Target, the bacterial ribonuclease VapC: MIAVDTNIVVRLLVADDPLQHAASTRLFQEHEVLVPDTVMLETEWVLRFAYRFEPAQVVRGLRGLFGLPNVHTAQAAAVAQALRWHEADGLDFADALHLAQCQHLDTLKTFDRKFIQRAAALGACRVEAPQ

Starting design, a 77-residue minibinder: MTAKELMELYEKNPEEVVEFLEELAKDPKLAKDASILLGLVGVASKYPERSKESAEVIEEALGNPEILEKIEKKFLS

Predicted starting complex, target first:
């Protein structure tokens, strides 16, 4: 099993350097690959803001990558839940991943009112401001 | 054309499929869907029976009628 950083994942998903794309493709074809959760977060941000992908296309790219049988994440269940919340419930991907990783706890504290409002209906842990 | 058919084309001639998808990706209107196809088709083709979610994503990108028309014109006589 090998690990990859954000640059390897971006070159797999973005067709702006044919040689690096081919090299990334070979890595994913030849290995079991760990994509760290932080790389998933950074990849989402890079595709949206550096490459101007629409949010739906970012979700499709991440779903496709995560759907590969040789691609692993440290907390696969949390990533899968985060993608569902992001796509279906409009939660920002970083917020969704943080909530999925922490939903076994009593509460997640935040000042982000939008996060609090969107999480209230999800049945995870309480998301609330400090009192 | 289906995601399975595209993956089969990739297995037979990966360089031709990659080169064509890279050309499609140069068009700003097609770039993001073509890039998704380019990123996934080669890896998913190694695991055709275990890549159902990835194949669904490939199928969704092939739902772009301009991409589908161009791929079919190139690879289906």
């Amino acid at each position: 099993m090998i690990a990859v950083d954000t640059n390897i994942v971006v070159r797999l998903l973005v067709a702006d350097d044919p040689l690096q794309h081919a090299a990334s493709t070979r890595l994913f074809q030849e290995h079991e690959v760990l994509v760290p959760d932080t790389v998933m977060l950074e990849t989402e941000w890079v595709l949206r803001f550096a490459y101007r992908f629409e949010p739906a296309q970012v979700v499709r790219g991440l779903r496709g990558l995560f759907g590969l049988p040789n691609v692993h994440t440290a907390q696969a269940a949390a990533v899968a839940q985060a993608l569902r919340w992001h796509e279906a419930d409009g939660l920002d991907f970083a917020d969704a991943l943080h909530l999925a990783q922490c939903q076994h706890l009593d509460t997640l504290k935040t000042f982000d009112r939008k996060f609090i409002q969107r999480a209230a209906a999800l049945g995870a842990c309480r998301v609330e401001a400090p009192q | 054309m289906t995601a399975k058919e595209l993956m089969e084309l990739y297995e037979k001639n990966p360089e031709e499929v990659v080169e064509f998808l890279e050309e499609l990706a140069k068009d700003p209107k097609l770039a993001k869907d073509a890039s998704i196809l380019l990123g996934l088709v080669g890896v998913a083709s190694k695991y055709p029976e275990r890549s159902k979610e990835s194949a669904e994503v490939i199928e969704e990108a092939l739902g772009n009628p301009e991409i589908l028309e161009k791929i079919e014109k190139k690879f289906l006589s």

The site on VapC was mostly helical. It included a stretch from Leu12 to Ala15, a helix bearing His21, Thr25, Phe28 and Gln29, a loop at Phe53, and a helix bearing Gln57, Arg60, Arg63, Gly64 and Gly67 that led into a loop at Leu68 to Asn70. The binder met this surface mainly with its third and fourth helices. Binding was never measured, and all structures and outcomes here came from computational prediction. Each variant was built on the best design up to that point, called the parent sequence, and compared with it.

Ser35Met replaced a serine in the binder's third helix that lightly brushed target residues Leu12 to Ala15. The variant was expected to be a much weaker binder than the parent sequence. It could not be placed reliably on the target, so any new contacts were unknown. Methionine may have fitted poorly where the short, polar serine had sat.

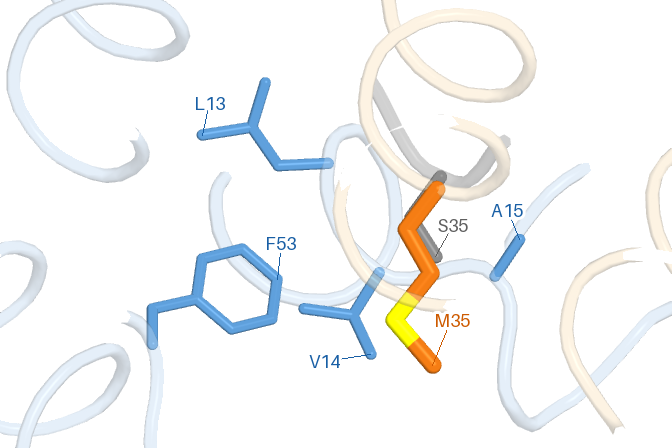
Ser35Met, with the old side chain in gray, the new one in orange, and target residues Leu13, Val14, Ala15 and Phe53 in blue. Only one of the repeated predictions is pictured each time, with dashes for its possible hydrogen bonds; the text follows the consensus of the predictions, so the two can differ.

Leu38Val shortened a third-helix side chain that rested against the target's Ala15 and His21, while its backbone hydrogen-bonded to His21. A weaker binder was expected. Valine kept the same partners, and binder Glu60 gained a salt bridge to target Arg60, so the contacts did not explain the decline.

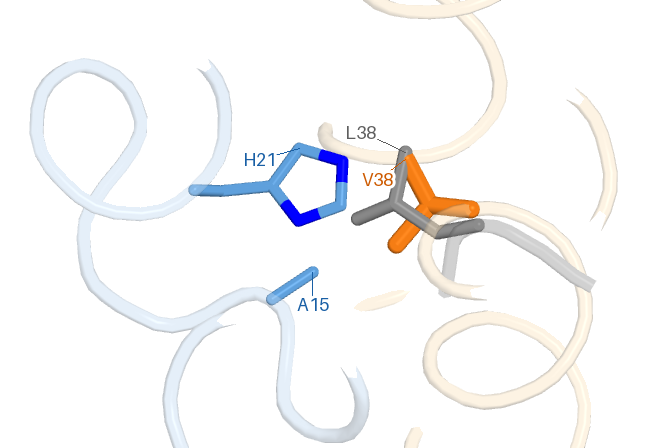
Leu38Val beside target residues Ala15 and His21.

Asp33Asn removed the charge from a third-helix residue that formed a salt bridge with target Arg60. This variant was expected to bind more weakly. Asparagine still hydrogen-bonded to Arg60, but a neutral amide probably could not replace the attraction between a carboxylate and a positive arginine.

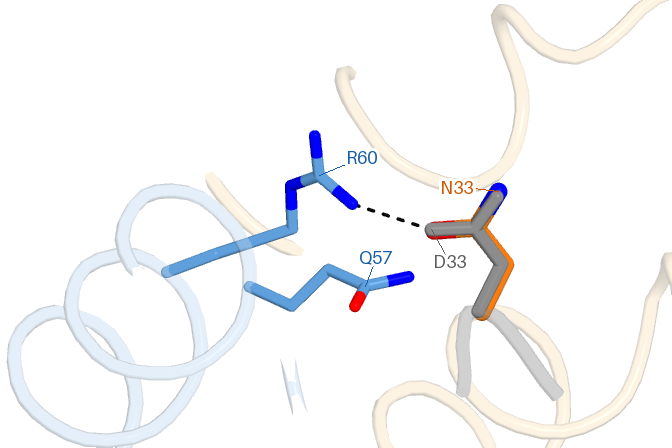
Asp33Asn with the target's Gln57 and Arg60.

Ser35Tyr/Glu60Gln changed both the serine near target Leu12 to Ala15 and a fourth-helix glutamate that was salt-bridged to target Arg63. The pair was expected to give a weaker binder. Tyr35 lay against the target's Val14, Ala15 and Phe53, Gln60 only grazed target Arg60, and the salt bridge was gone. Elsewhere, binder Ser54 gained packing with target Gly64, while binder Leu38 lost its packing with target His21. The missing charge pair was a plausible cost, although the two mutations were not tested separately.

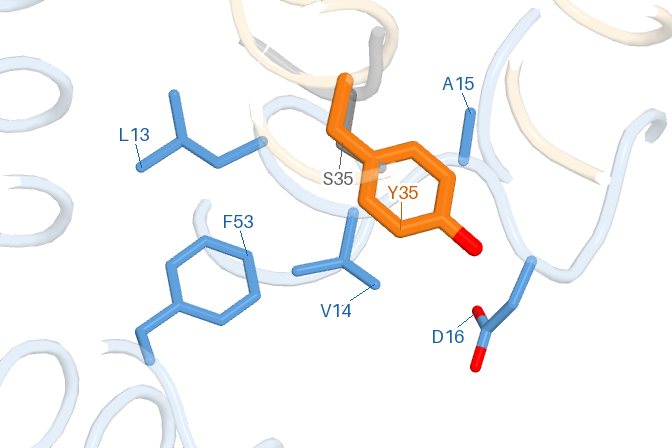
Ser35Tyr among target residues Leu13 to Asp16 and Phe53.

Ser35Phe put an aromatic ring without a hydroxyl in place of the same serine, at its loose contact with target Leu12 to Ala15. Predicted binding was much weaker, and no dependable bound arrangement emerged. Bulk alone seemed an incomplete explanation, since the variant with the similarly large tyrosine had stayed in place.

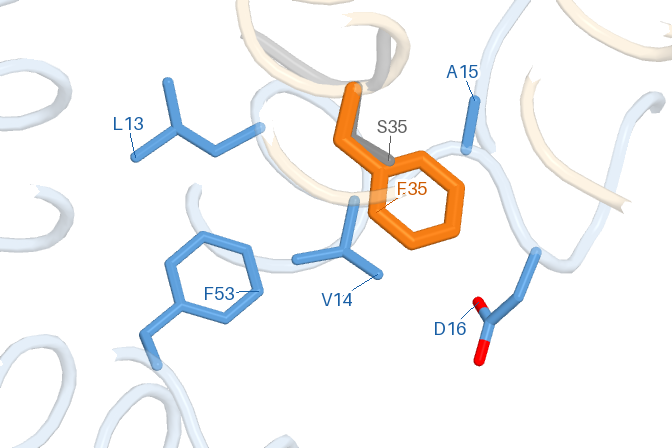
Ser35Phe with the target's Leu13 to Asp16 and Phe53.

Lys46Leu exchanged a lysine at the end of the third helix, where it leaned on target Gln29, for a branched hydrophobic residue. The result was expected to be a much weaker binder. Its position on the target was uncertain, which left no contacts to explain the loss.

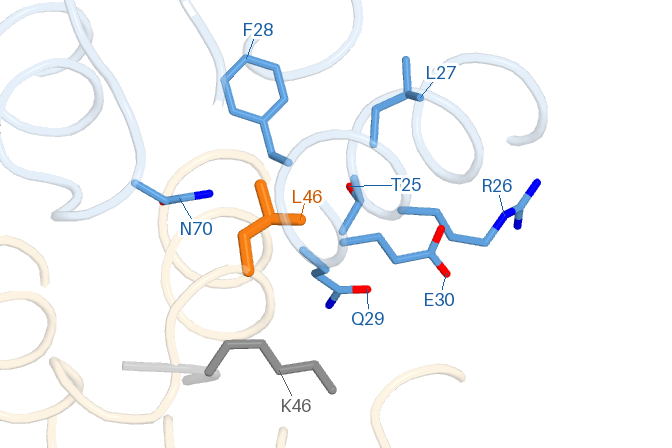
Lys46Leu, overlaid on the parent sequence's pose, near target residues Thr25 to Glu30 and Asn70.

Gly42Gln added a side chain at a third-helix position whose backbone hydrogen-bonded to target Gln29. The variant was expected to be a stronger binder and became the parent sequence. Gln42 kept the backbone bond and also reached target Thr25. It probably filled space that glycine had left empty, and it may have steadied the helix, since glutamine favors helical structure more than glycine does.

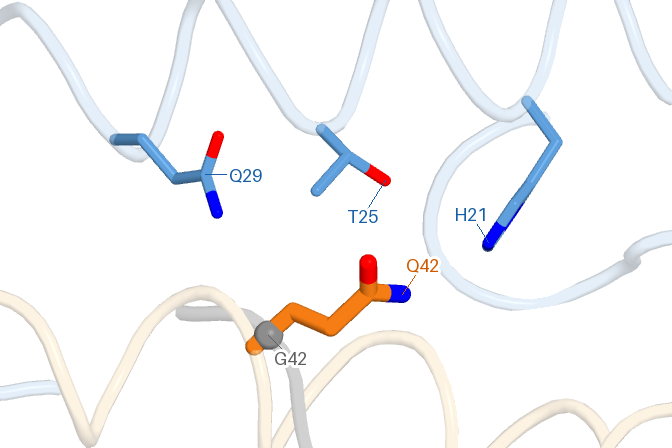
Gly42Gln with target residues His21, Thr25 and Gln29.

Glu53Met/Val57His altered the fourth helix, where Glu53 skimmed the target's Gly67 and Pro69 and Val57 sat against its Gly64, Gly67 and Leu68. Together the mutations were expected to weaken binding. Met53 made only marginal contact with target Gly67, while His57 met Arg63 and Gly67 but not Gly64 or Leu68. A compact, nonpolar valine may have suited this glycine-rich surface better, though either mutation could have been responsible.

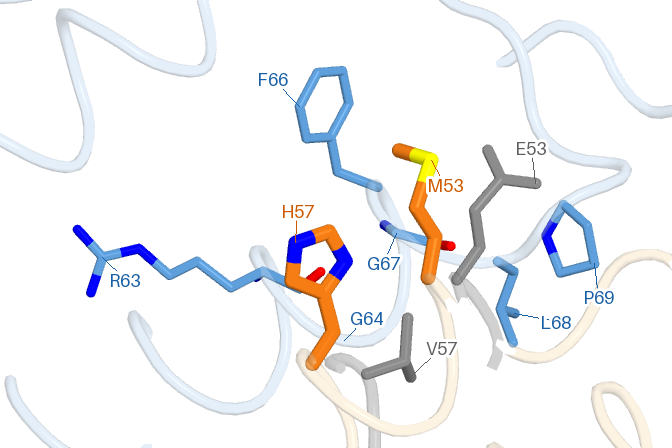
Glu53Met/Val57His alongside the target's Arg63, Gly64, Gly67, Leu68 and Pro69.

Asp33His/Ile36Arg changed two third-helix residues. In the parent sequence, Asp33 touched and hydrogen-bonded to target Gln57 and paired with Arg60, while Ile36 nestled against target Phe53 and Gly61. A much weaker binder was expected, and the prediction did not settle on a complex. Removing an acid and adding an arginine near target Arg60 could have turned attraction into repulsion, and the loss of isoleucine's nonpolar packing may also have mattered.

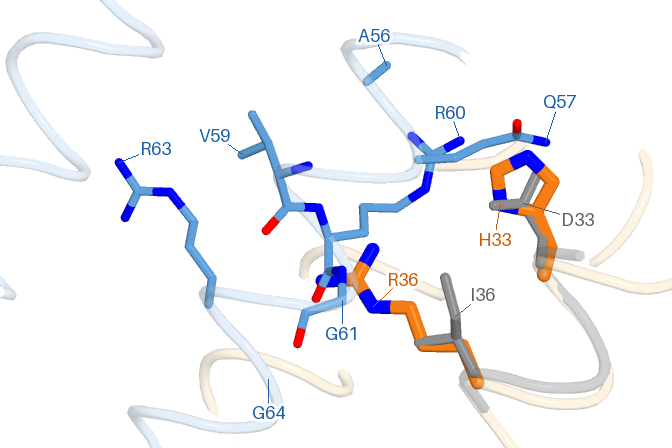
Asp33His/Ile36Arg, overlaid on the parent sequence's pose, with target residues including Gln57, Arg60, Gly61 and Arg63.

Ser35Val introduced a small, branched side chain at the binder's serine, which by then lay against target Val14 and Ala15 and hydrogen-bonded to the Ala15 backbone. This variant was expected to bind much more weakly. Valine retained the packing with both residues but lacked the hydrogen bond, suggesting that the serine hydroxyl supplied something nonpolar contact could not.

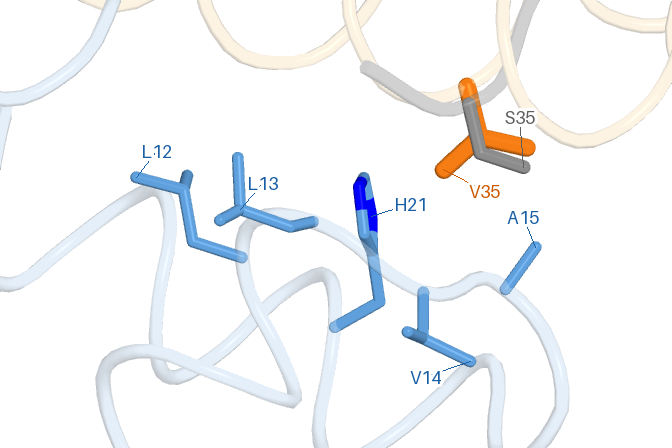
Ser35Val next to target residues Leu12 to Ala15 and His21.

Lys32Pro/Lys46Leu replaced lysines at opposite ends of the third helix. Lys32 had contacted the target's Arg52, Phe53 and Gln57, and Lys46 its Gln29. The combination was expected to be a stronger binder, and both mutations joined Gln42 in the parent sequence. Pro32 rested on target Phe53 and Gln57, and Leu46 stayed against Gln29. Proline is often well tolerated at the start of a helix and may have stiffened this one. Lys46Leu alone had fared badly, but that was before Gly42Gln, so the gain could not be assigned to either mutation.

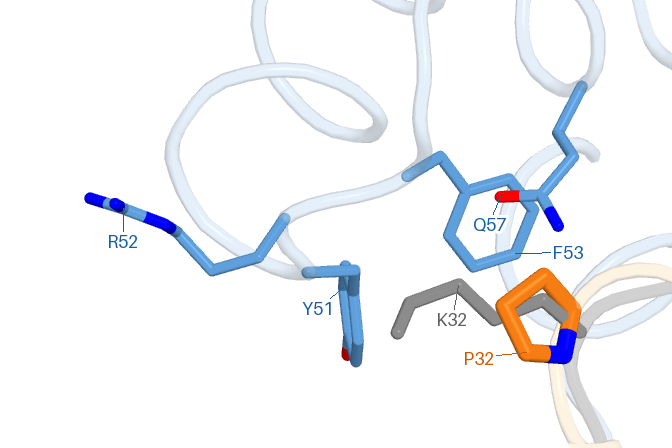
Lys32Pro with the target's Tyr51, Arg52, Phe53 and Gln57.

Tyr10Arg/Leu40Ser changed a first-helix tyrosine in slight contact with target Gln29 and a third-helix leucine lying on target Gly64 and Leu68. Binding was expected to be much weaker, and the binder had no trustworthy placement. Serine may have left a gap in the hydrophobic contact, but an effect of the new arginine could not be excluded.

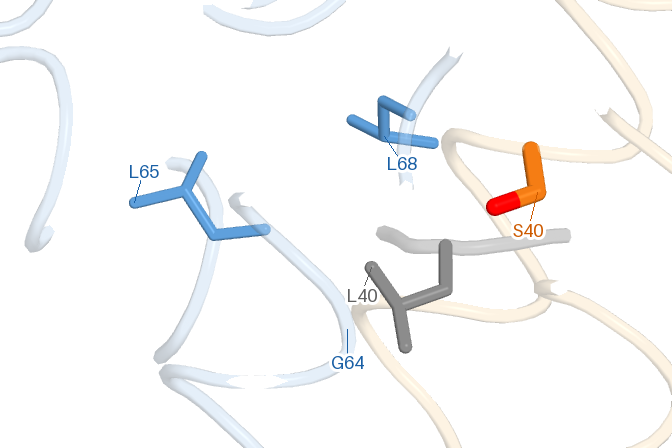
Leu40Ser near target residues Gly64, Leu65 and Leu68.

Phe75Leu altered a fifth-helix residue that had no consistent contact with the target. The variant was expected to bind about as well as the parent sequence, which was retained. Leucine made no lasting contact either, as seemed reasonable for a swap between hydrophobic residues away from the interface.

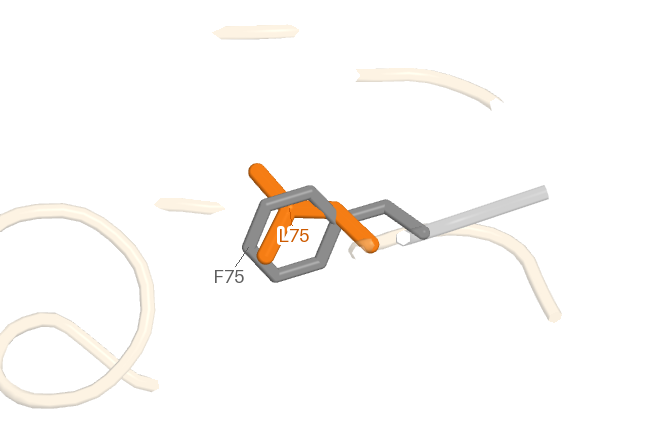
Phe75Leu, with no target residue close enough to be drawn.

Ser35Arg placed a long, positive side chain where the binder's serine met target Val14 and Ala15 and bonded to the Ala15 backbone. It was expected to make a much weaker binder. No reliable complex was obtained, and arginine probably could not reproduce the hydroxyl's close approach to the target backbone.

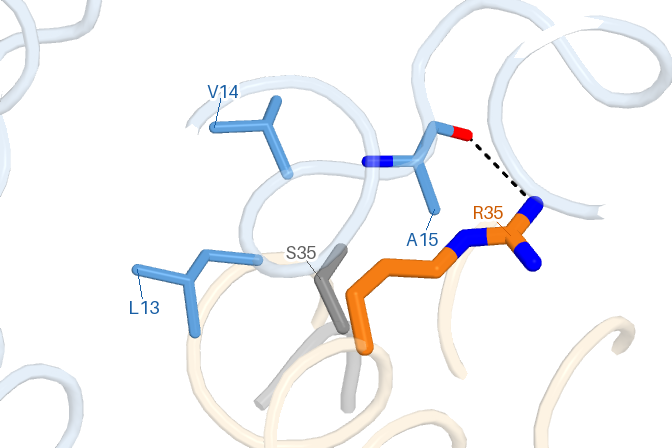
Ser35Arg beside the target's Leu13, Val14 and Ala15.

Ala61Leu enlarged a fourth-helix residue that only just reached target Arg60. A stronger binder was expected, and the mutation was carried into the parent sequence. Leu61 made fuller contact with Arg60. Arginine has a nonpolar stalk as well as a charged tip, so the leucine likely added packing while leaving the charge available to binder Asp33.

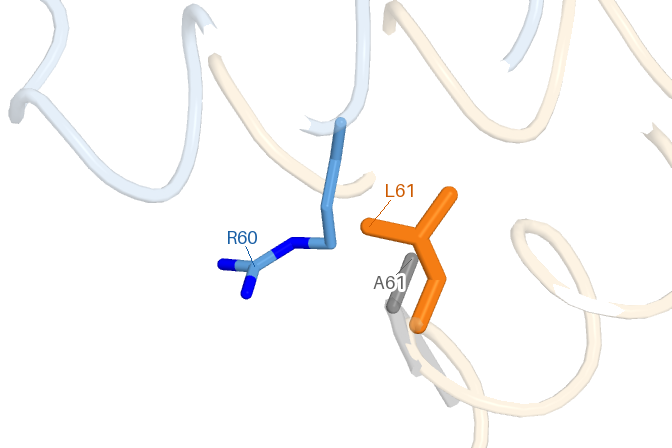
Ala61Leu with target residue Arg60.

Pro32Met substituted a flexible side chain for the binder's proline, which sat against target Phe53 and Gln57. The variant was expected to be a weaker binder and was not kept. Met32 touched both residues and also target Arg52, while binder Glu53 lost its contact with target Gly67. Lysine had reached Arg52 too, so proline's rigidity may have been worth more than the extra reach.

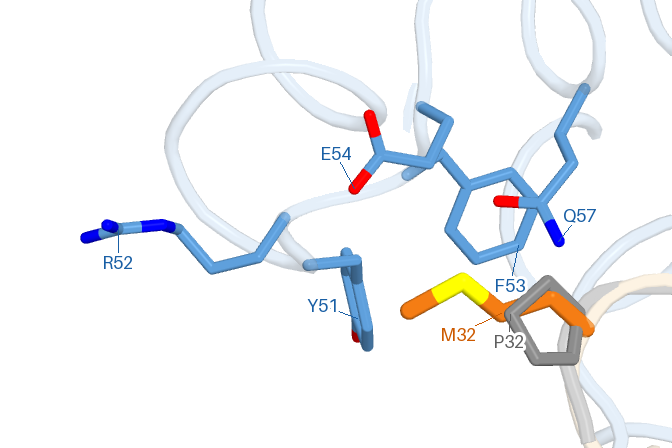
Pro32Met among target residues Tyr51 to Glu54 and Gln57.

The best design overall carried Lys32Pro/Gly42Gln/Lys46Leu/Ala61Leu. It was expected to be a much stronger binder than the starting design, and its interface was predicted with confidence.

Final sequence: MTAKELMELYEKNPEEVVEFLEELAKDPKLAPDASILLGLVQVASLYPERSKESAEVIEELLGNPEILEKIEKKFLS

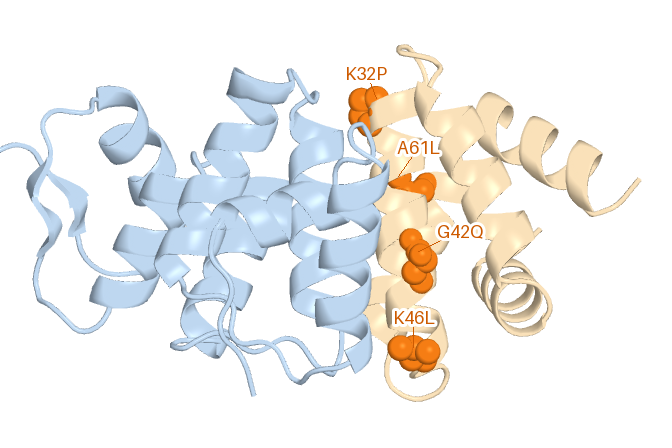
The whole final complex, with the target in pale blue, the binder in pale orange, and the side chains that differ from the start as orange spheres.

The predictions favored an interface carried by the binder's third and fourth helices, with particular polar groups at key points. Position 35 was best as serine, whose hydroxyl could bond to the backbone of target Ala15, and position 33 as an acid facing target Arg60. Glutamine was preferred to glycine at 42, where it finally lay against target Thr25 and hydrogen-bonded to His21 and Gln29. Binder Glu60 paired with target Arg63, though it was changed only in a double mutant. Binder Ser54, which bonded to the target backbone at Gly64, Gly67 and Leu68, was never varied.

Around these groups, the predictions favored nonpolar packing, with proline at binder position 32 against target Phe53 and Gln57, and leucine at 61 against target Arg60. The binder's Ile36, Leu40 and Val57 covered the target's glycine-rich helix, although support for each came only from paired mutations, and the effect of Leu46 depended on the surrounding sequence. The changes to avoid were replacing binder Ser35, removing the acids opposite the target's arginines, shortening binder Leu38 and, more tentatively, putting polar or charged residues into the binder's hydrophobic face.